# Designing a minibinder for UPF0225 protein ASF90_15205

The target is UPF0225 protein ASF90_15205 from Pseudomonadota.

Target sequence: MANSASTDPCPCGRPADYARCCGLYHAGAAAPDAETLMRSRYSAYVRRDVDYLLASWHPSTRPAELSLDEGGRTTWLGLTIQRASVTGEDTAEVVFLARYRIGGGSAVRMTEHSRFVREDGRWHYLDAR

Starting minibinder sequence: QSRAEILKKRFEFYKKKAKEAGFVQMMVNSFMGRFKEAKTDEEKLEVVEEFKEMLEEVGVDLN

Folding the sequences together gives this model.
Amino acid sequence: MANSASTDPCPCGRPADYARCCGLYHAGAAAPDAETLMRSRYSAYVRRDVDYLLASWHPSTRPAELSLDEGGRTTWLGLTIQRASVTGEDTAEVVFLARYRIGGGSAVRMTEHSRFVREDGRWHYLDAR
Amino acid sequence: QSRAEILKKRFEFYKKKAKEAGFVQMMVNSFMGRFKEAKTDEEKLEVVEEFKEMLEEVGVDLN
């Protein structure tokens, strides 16, 4: 009988507690690939971790300011990675679907094609296409 | 006014409405990236219409 039932499931959708999943990367571990970085960034949006989002953003594309659901109206409903592709030695792309709701509205689906680059052994989010 | 200019003006309007409605950066990023990468007016229109539909679906008043 398994006693591994999660009491704080990682928002990214992998079957693990946050502390043993995206929490490792939020605490400083390097994500091993772009998919894992994307999952960690989704979890950071859920948790409103501005510092992690900015640190994991490539400096050339990092926004001057970052809005993280002021007023708490966003409910995150899930993340699905649809495709992850290595495009070069230090470049990758991820296509993902995020679901969310604003206030009491209907659930909404958002698909993004994200680009990632690796520098100094660490993956960074570059931009959406 | 060209069609490309009209579409850009519509896109900026929807971006403003999303920001006023409290949308987080991740929600807007996809549309911004797709609009920037679109090569034709038809591709730009597709992005603008999808953005509009998303805002309407979540109840943002666009009038």

All structures and binding outcomes here are computed predictions, with no affinity measurements behind them.

## 1. Candidate E37P

E37P is predicted to be damaging relative to the starting design. Glu37, in the binder's second helix, lies against the target's Arg129 and forms a salt bridge with it. Proline removes the charge and may distort the helix, and the candidate cannot be placed reliably on the target.

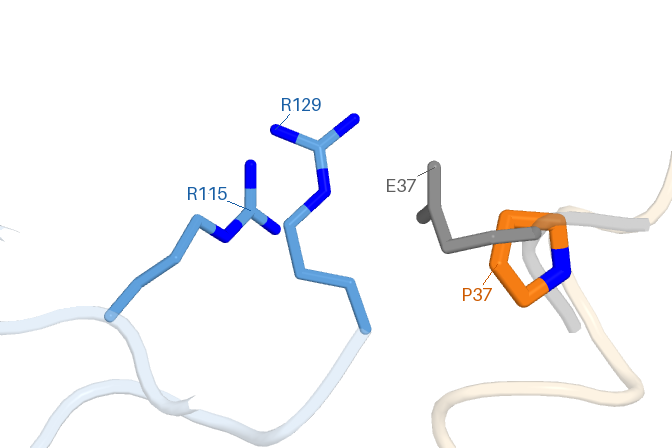
E37P is laid onto the earlier design's pose near Arg115 and Arg129, with the old side chain gray, the new one orange and target residues blue. In every panel, a dashed line is a polar contact in that particular model; a bond that most other predictions lack is treated as absent in the text.

## 2. Candidate M27P

M27P improves predicted binding. Near the start of helix 2, Met27 rests on the target's strand residues Thr74, Trp76, Tyr100 and Ile102, whereas Pro27 meets Tyr100 and Met110. Elsewhere, binder Phe23 reaches target Tyr100, binder Asn29 meets target Trp57, and binder Ser30 hydrogen-bonds to target Glu112. Proline is readily accommodated in a helix's first turn, and its compact ring may let its neighbors settle closer. This candidate becomes the current lead.

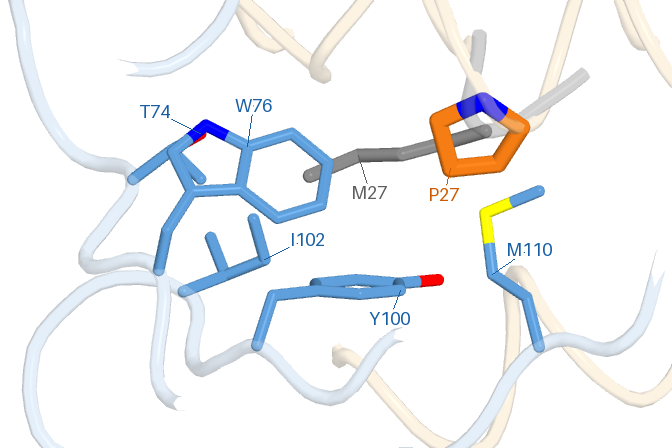
M27P is shown with target Thr74, Trp76, Tyr100, Ile102 and Met110.

## 3. Candidate N29D

N29D is predicted to be strongly deleterious. In the current lead, Asn29 of helix 2 touches the target's Trp57 and hydrogen-bonds to its Tyr125. With aspartate, no dependable binding arrangement emerges. The two side chains are nearly the same shape, so the likely cost is placing a negative charge among aromatic rings.

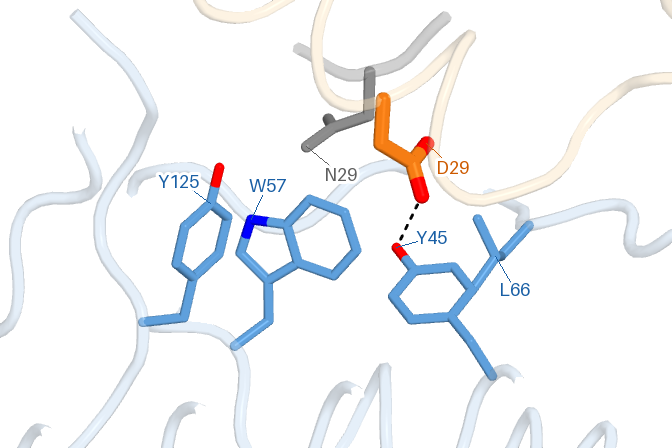
N29D is shown with target Tyr45, Trp57, Leu66 and Tyr125.

## 4. Candidate E37D

E37D gives a poorer predicted binder. Glu37 now forms a salt bridge with the target's Arg115, close to the like-charged target residue Asp127. Aspartate keeps the charge on a shorter side chain, but the modelled complex becomes uncertain. Reach may matter in this particular lead, although the contacts do not establish that.

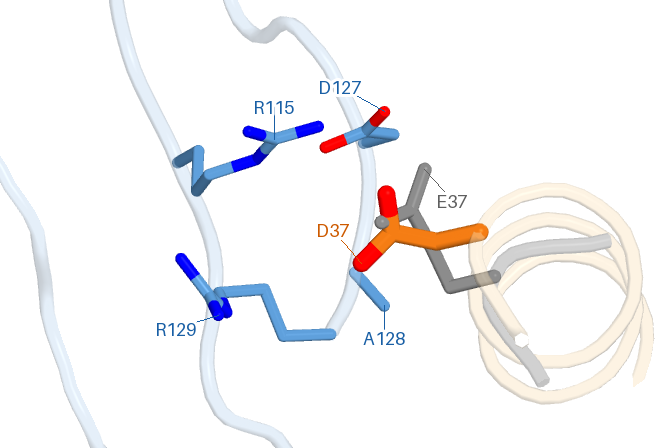
E37D is shown with target Arg115, Asp127, Ala128 and Arg129.

## 5. Candidate F23Y

F23Y reduces predicted binding. Phe23, in the binder loop before helix 2, lies on the target's Tyr100 and Ile102. Tyrosine adds only a hydroxyl, yet the candidate has no well-defined position on the target. A polar tip may be unwelcome on this hydrophobic patch.

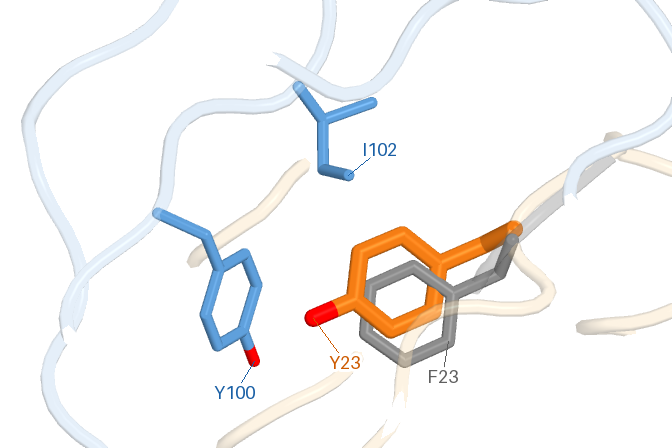
F23Y is laid onto the earlier design's pose beside target Tyr100 and Ile102.

## 6. Candidate M54Y

M54Y is predicted to be damaging. Met54, in the binder's third helix, only grazes the target's Tyr100, and the tyrosine version yields no trustworthy complex. So slight a contact explains little, though a rigid ring might disturb the binder's own packing.

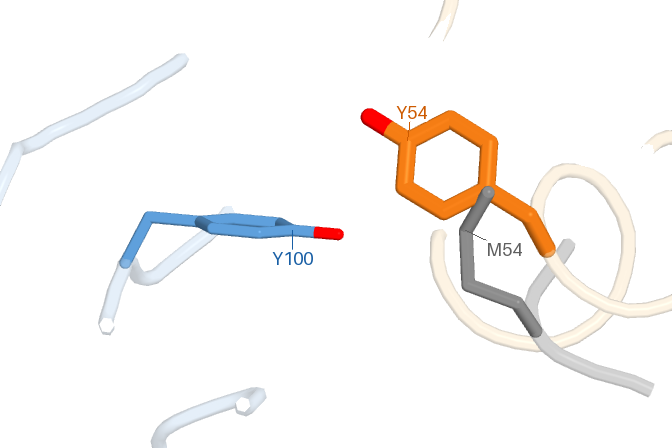
M54Y is shown with target Tyr100.

## 7. Candidate M26E

With M26E, predicted binding is sharply reduced. Met26 of helix 2 nestles among the target's Tyr42, Tyr45, Trp76, Phe96 and Met110, a hydrophobic pocket between helix and strands. Glutamate leaves the binding arrangement unresolved, probably because a charged group would have to shed water to enter a site that suits a flexible, nonpolar chain.

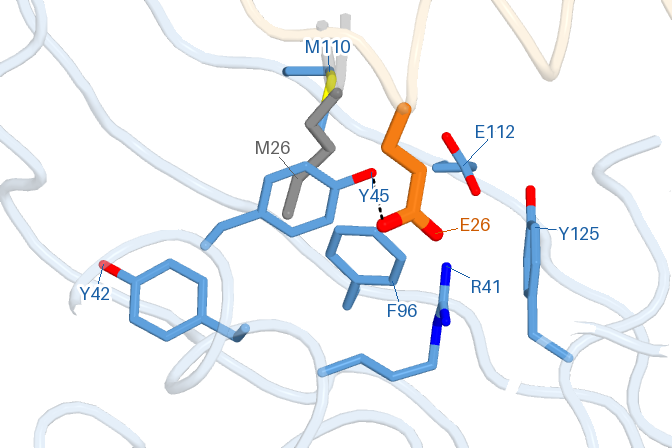
M26E is shown with target residues including Tyr42, Tyr45, Phe96 and Met110.

## 8. Candidate P27I

P27I is predicted to be deleterious. The binder's Pro27 sits against target Tyr100 and Met110, while the isoleucine candidate cannot be positioned with confidence. Since methionine also fares worse than proline, the site appears to favor proline's compactness or backbone constraint over a larger hydrophobic group.

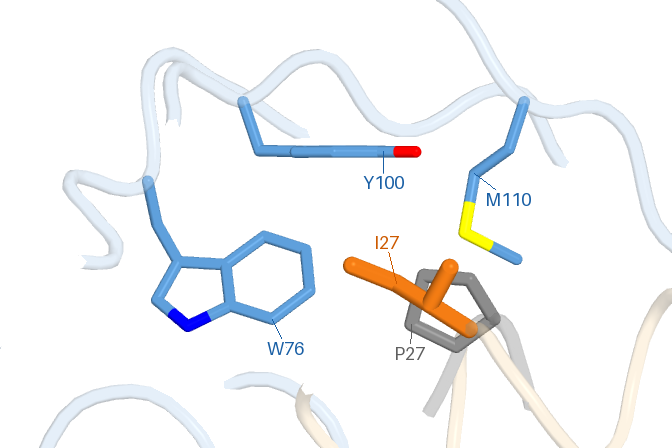
P27I is shown with target Trp76, Tyr100 and Met110.

## 9. Candidate G33F

G33F makes a much poorer predicted binder. Gly33, in helix 2, just brushes the target's Ala128. With phenylalanine, no convincing complex forms in the model. Glycine's lack of a side chain may be what lets the helix approach so closely, leaving no room for a ring.

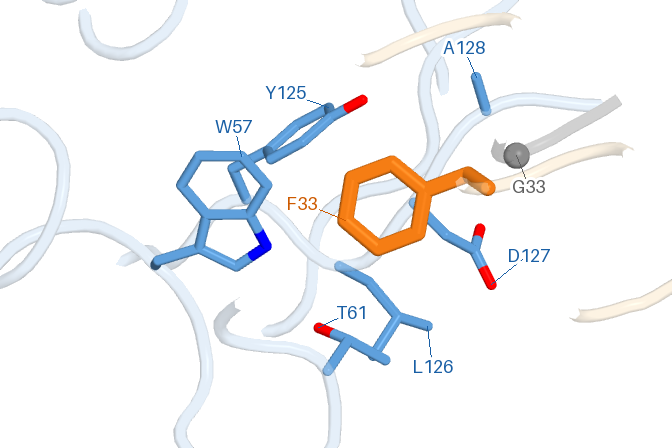
G33F is shown with target residues including Trp57, Tyr125, Asp127 and Ala128.

## 10. Candidate V24P

V24P is predicted to be highly advantageous. Val24, in the loop just before helix 2, contacts the target's Thr74 and Trp76. Pro24 keeps these and adds Tyr100 and Ile102. Binder Gln25 also comes against target Leu68, and binder Asn29 hydrogen-bonds to target Tyr45. Proline rings pack well against aromatics, and a stiffer loop may hold the helix in a favorable position. This candidate, carrying M27P+V24P, becomes the current lead.

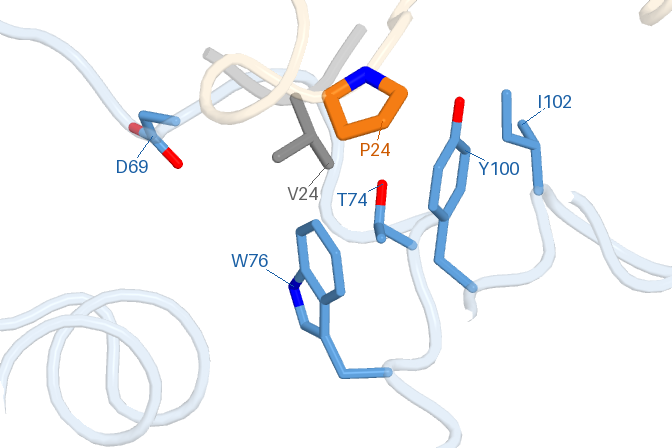
V24P is shown with target Asp69, Thr74, Trp76, Tyr100 and Ile102.

## 11. Candidate S30R

S30R greatly reduces predicted binding. Ser30 of helix 2 fits against the target's Glu112 and hydrogen-bonds to it. Arginine might seem a natural partner for glutamate, but it bonds to the backbone of target Thr111 instead. Binder Arg34 loses its contact with target Ala128, as does binder Glu37 with target Asp127, suggesting that the long side chain displaces this end of the helix.

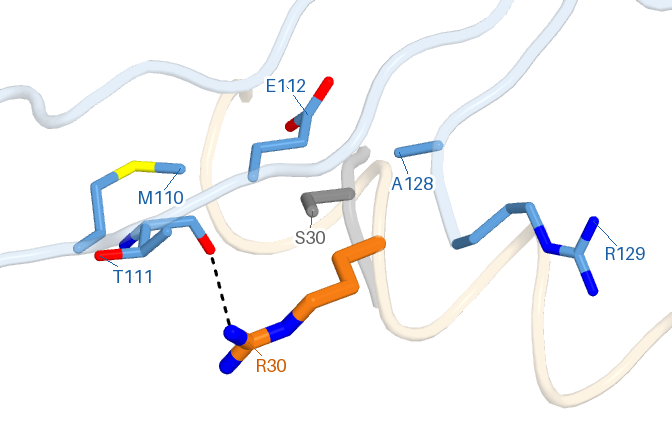
S30R is shown with target Met110, Thr111, Glu112, Ala128 and Arg129.

## 12. Candidate N29M

N29M is predicted to be neutral, and the current lead stays. The binder's Asn29 hydrogen-bonds to target Tyr45 and touches Trp57. Methionine gives up the bond but spreads across the target's loop residues Trp57, Pro63 and Leu66. The added nonpolar contact plausibly offsets the lost polar one.

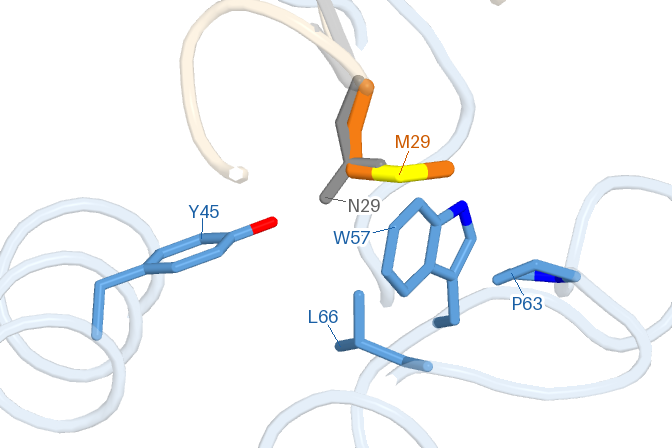
N29M is shown with target Tyr45, Trp57, Pro63 and Leu66.

## 13. Candidate P24L

Predicted binding is reduced by P24L. Where binder Pro24 covers the target's Thr74, Trp76, Tyr100 and Ile102, leucine only skims Ile102. The binder's Phe23 gains contact with target Asp69 and a backbone hydrogen bond to Thr74, and its Gln25 bonds to the backbone of target Ser67. However, the binder's Asn29–Tyr45 bond is lost, along with the packing of its Arg34 and Glu37 on Ala128 and Asp127. The loop seems to rearrange at the helix's expense.

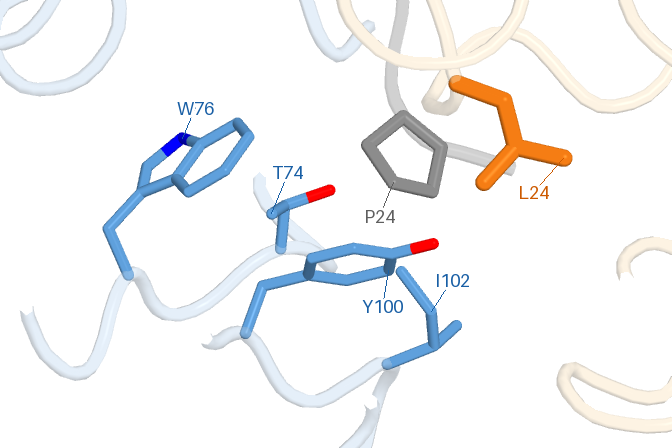
P24L is shown with target Thr74, Trp76, Tyr100 and Ile102.

## 14. Candidate E37D

Made in the lead that carries both prolines, E37D is predicted to be tolerated, but it is not carried forward. Binder Asp37 keeps the salt bridge to target Arg115 and stays near target Asp127, though it no longer packs against that residue. The same mutation was unfavorable in candidate 4, so a better-anchored loop may make side-chain length less critical here.

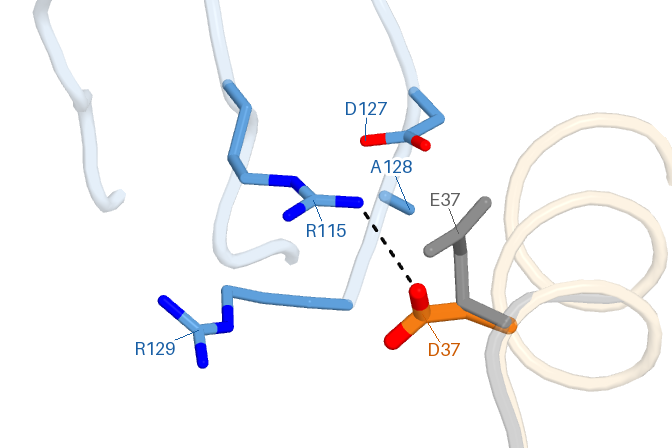
E37D is shown with target Arg115, Asp127, Ala128 and Arg129.

## 15. Candidate P24I

P24I is predicted to be severely damaging. Isoleucine retains the target's Thr74 and Trp76 but misses Tyr100 and Ile102, much as valine did. Binder Glu57 gains contact with target Val108, yet the binder's Asn29, Arg34 and Glu37 again lose their hydrogen bond to Tyr45 and packing on Ala128 and Asp127, respectively. Hydrophobicity alone apparently cannot replace proline's shape.

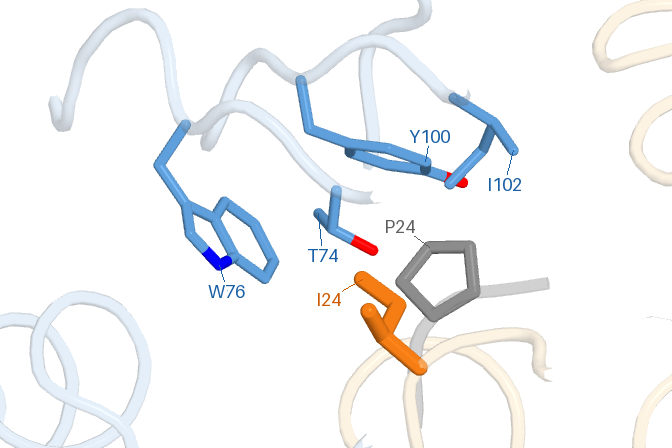
P24I is shown with target Thr74, Trp76, Tyr100 and Ile102.

## 16. Candidate K19R

K19R leaves predicted binding essentially unchanged and is not retained. In the current lead, Lys19 of helix 1 makes no persistent contact with the target, and neither does arginine. A hydrogen bond appears between the backbone of binder Ala21 and target Arg73, without evident benefit.

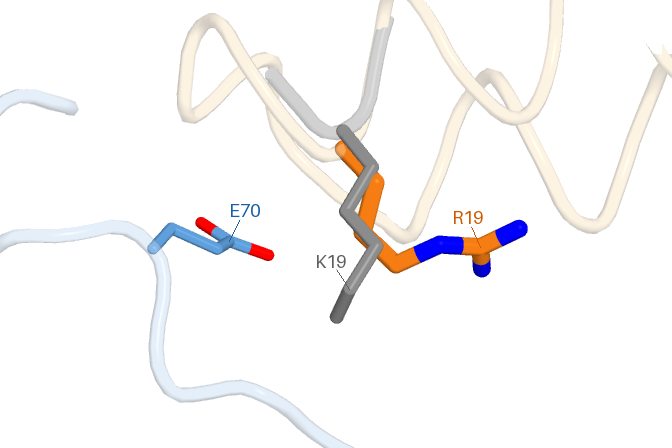
K19R is shown with target Glu70.

## 17. Candidate N29F

N29F is predicted to be neutral, so the current lead stands. Like methionine, phenylalanine trades the binder's hydrogen bond to target Tyr45 for packing across Trp57, Pro63 and Leu66. Binder Glu37 also stops packing on target Asp127. Position 29 seems to have room for varied uncharged side chains.

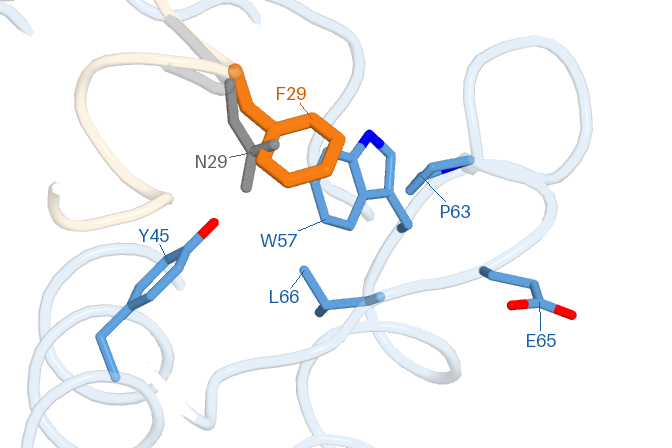
N29F is shown with target Tyr45, Trp57, Pro63, Glu65 and Leu66.

## 18. Candidate F23R

F23R yields a far poorer predicted binder. The binder's Phe23 rests on target Ile102 in the current lead, and with arginine the model settles on no reliable complex. Together with the milder penalty for tyrosine, this suggests that the position needs a nonpolar side chain.

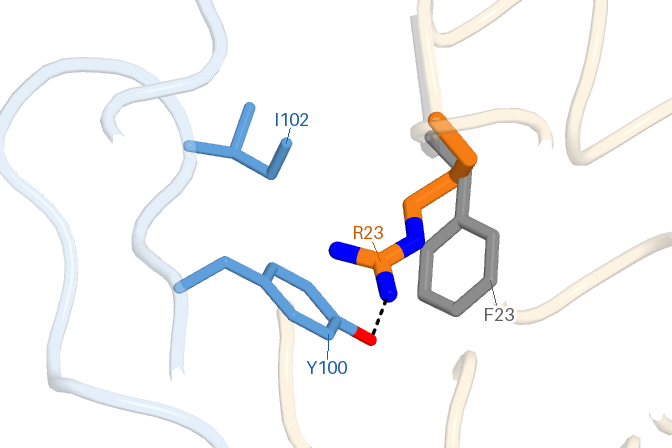
F23R is shown with target Tyr100 and Ile102.

## 19. Candidate P24E

P24E is predicted to be strongly deleterious. Of proline's target contacts, glutamate keeps only Trp76. It hydrogen-bonds to the backbone of target Asp69, but this brings like charges together. A bond from the backbone of binder Ala21 to target Arg73 appears, while binder Gln25, Asn29 and Arg34 lose their interactions with target Leu68, Tyr45 and Ala128. Repulsion probably compounds the loss of the ring.

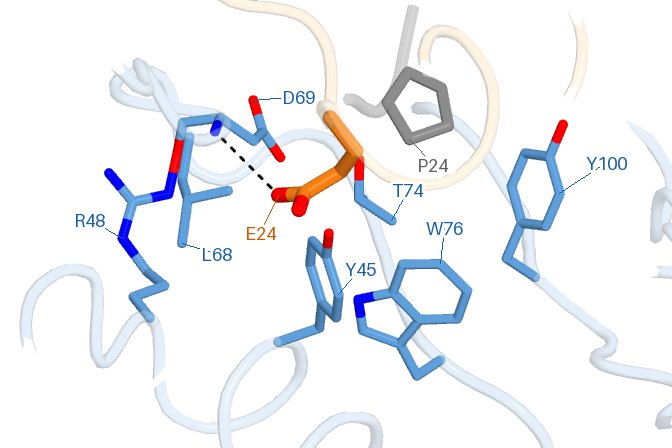
P24E is shown with target residues including Tyr45, Leu68, Asp69, Thr74, Trp76 and Tyr100.

## The final design and what the target favors

The best design is candidate 10, carrying M27P+V24P. It is a much better predicted binder than the starting design, and its interface is modelled with confidence.

Final sequence: QSRAEILKKRFEFYKKKAKEAGFPQMPVNSFMGRFKEAKTDEEKLEVVEEFKEMLEEVGVDLN

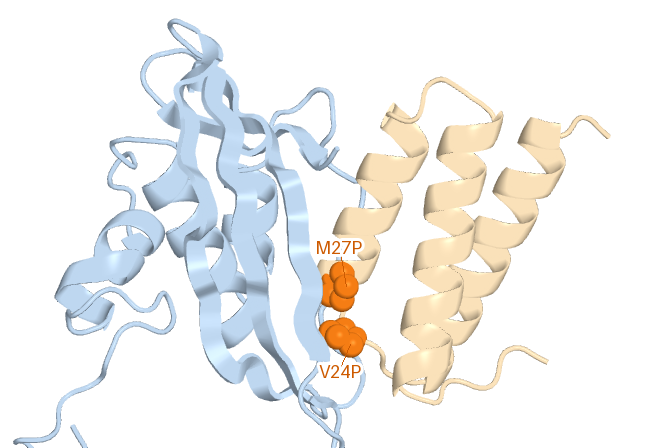
The whole final complex is shown with the target pale blue, the binder pale orange and the side chains that differ from the start as orange spheres.

The predictions favor a nonpolar anchor where the binder's loop enters helix 2. Binder Met26 occupies the pocket formed by the target's Tyr42, Tyr45, Trp76, Phe96 and Met110. Prolines at binder positions 24 and 27 lie on the target's strands around Trp76, Tyr100 and Met110, and outperform every alternative tried. Binder Phe23 covers target Ile102. The binder's Gln25, Arg34 and Val58 add further packing, although their individual roles are untested.

Farther along the helix, the predictions favor small residues: Ser30 bonded to target Glu112, and Gly33. Binder position 29 accepts asparagine, methionine or phenylalanine beside target Trp57. Position 37 suits an acidic partner for target Arg115, with glutamate the safer choice across leads.

The changes to avoid, by these predictions, are charge at binder positions 23, 24, 26 and 29, bulk at 30 and 33, tyrosine at 23 or 54, proline at 37, and replacement of either proline at 24 or 27.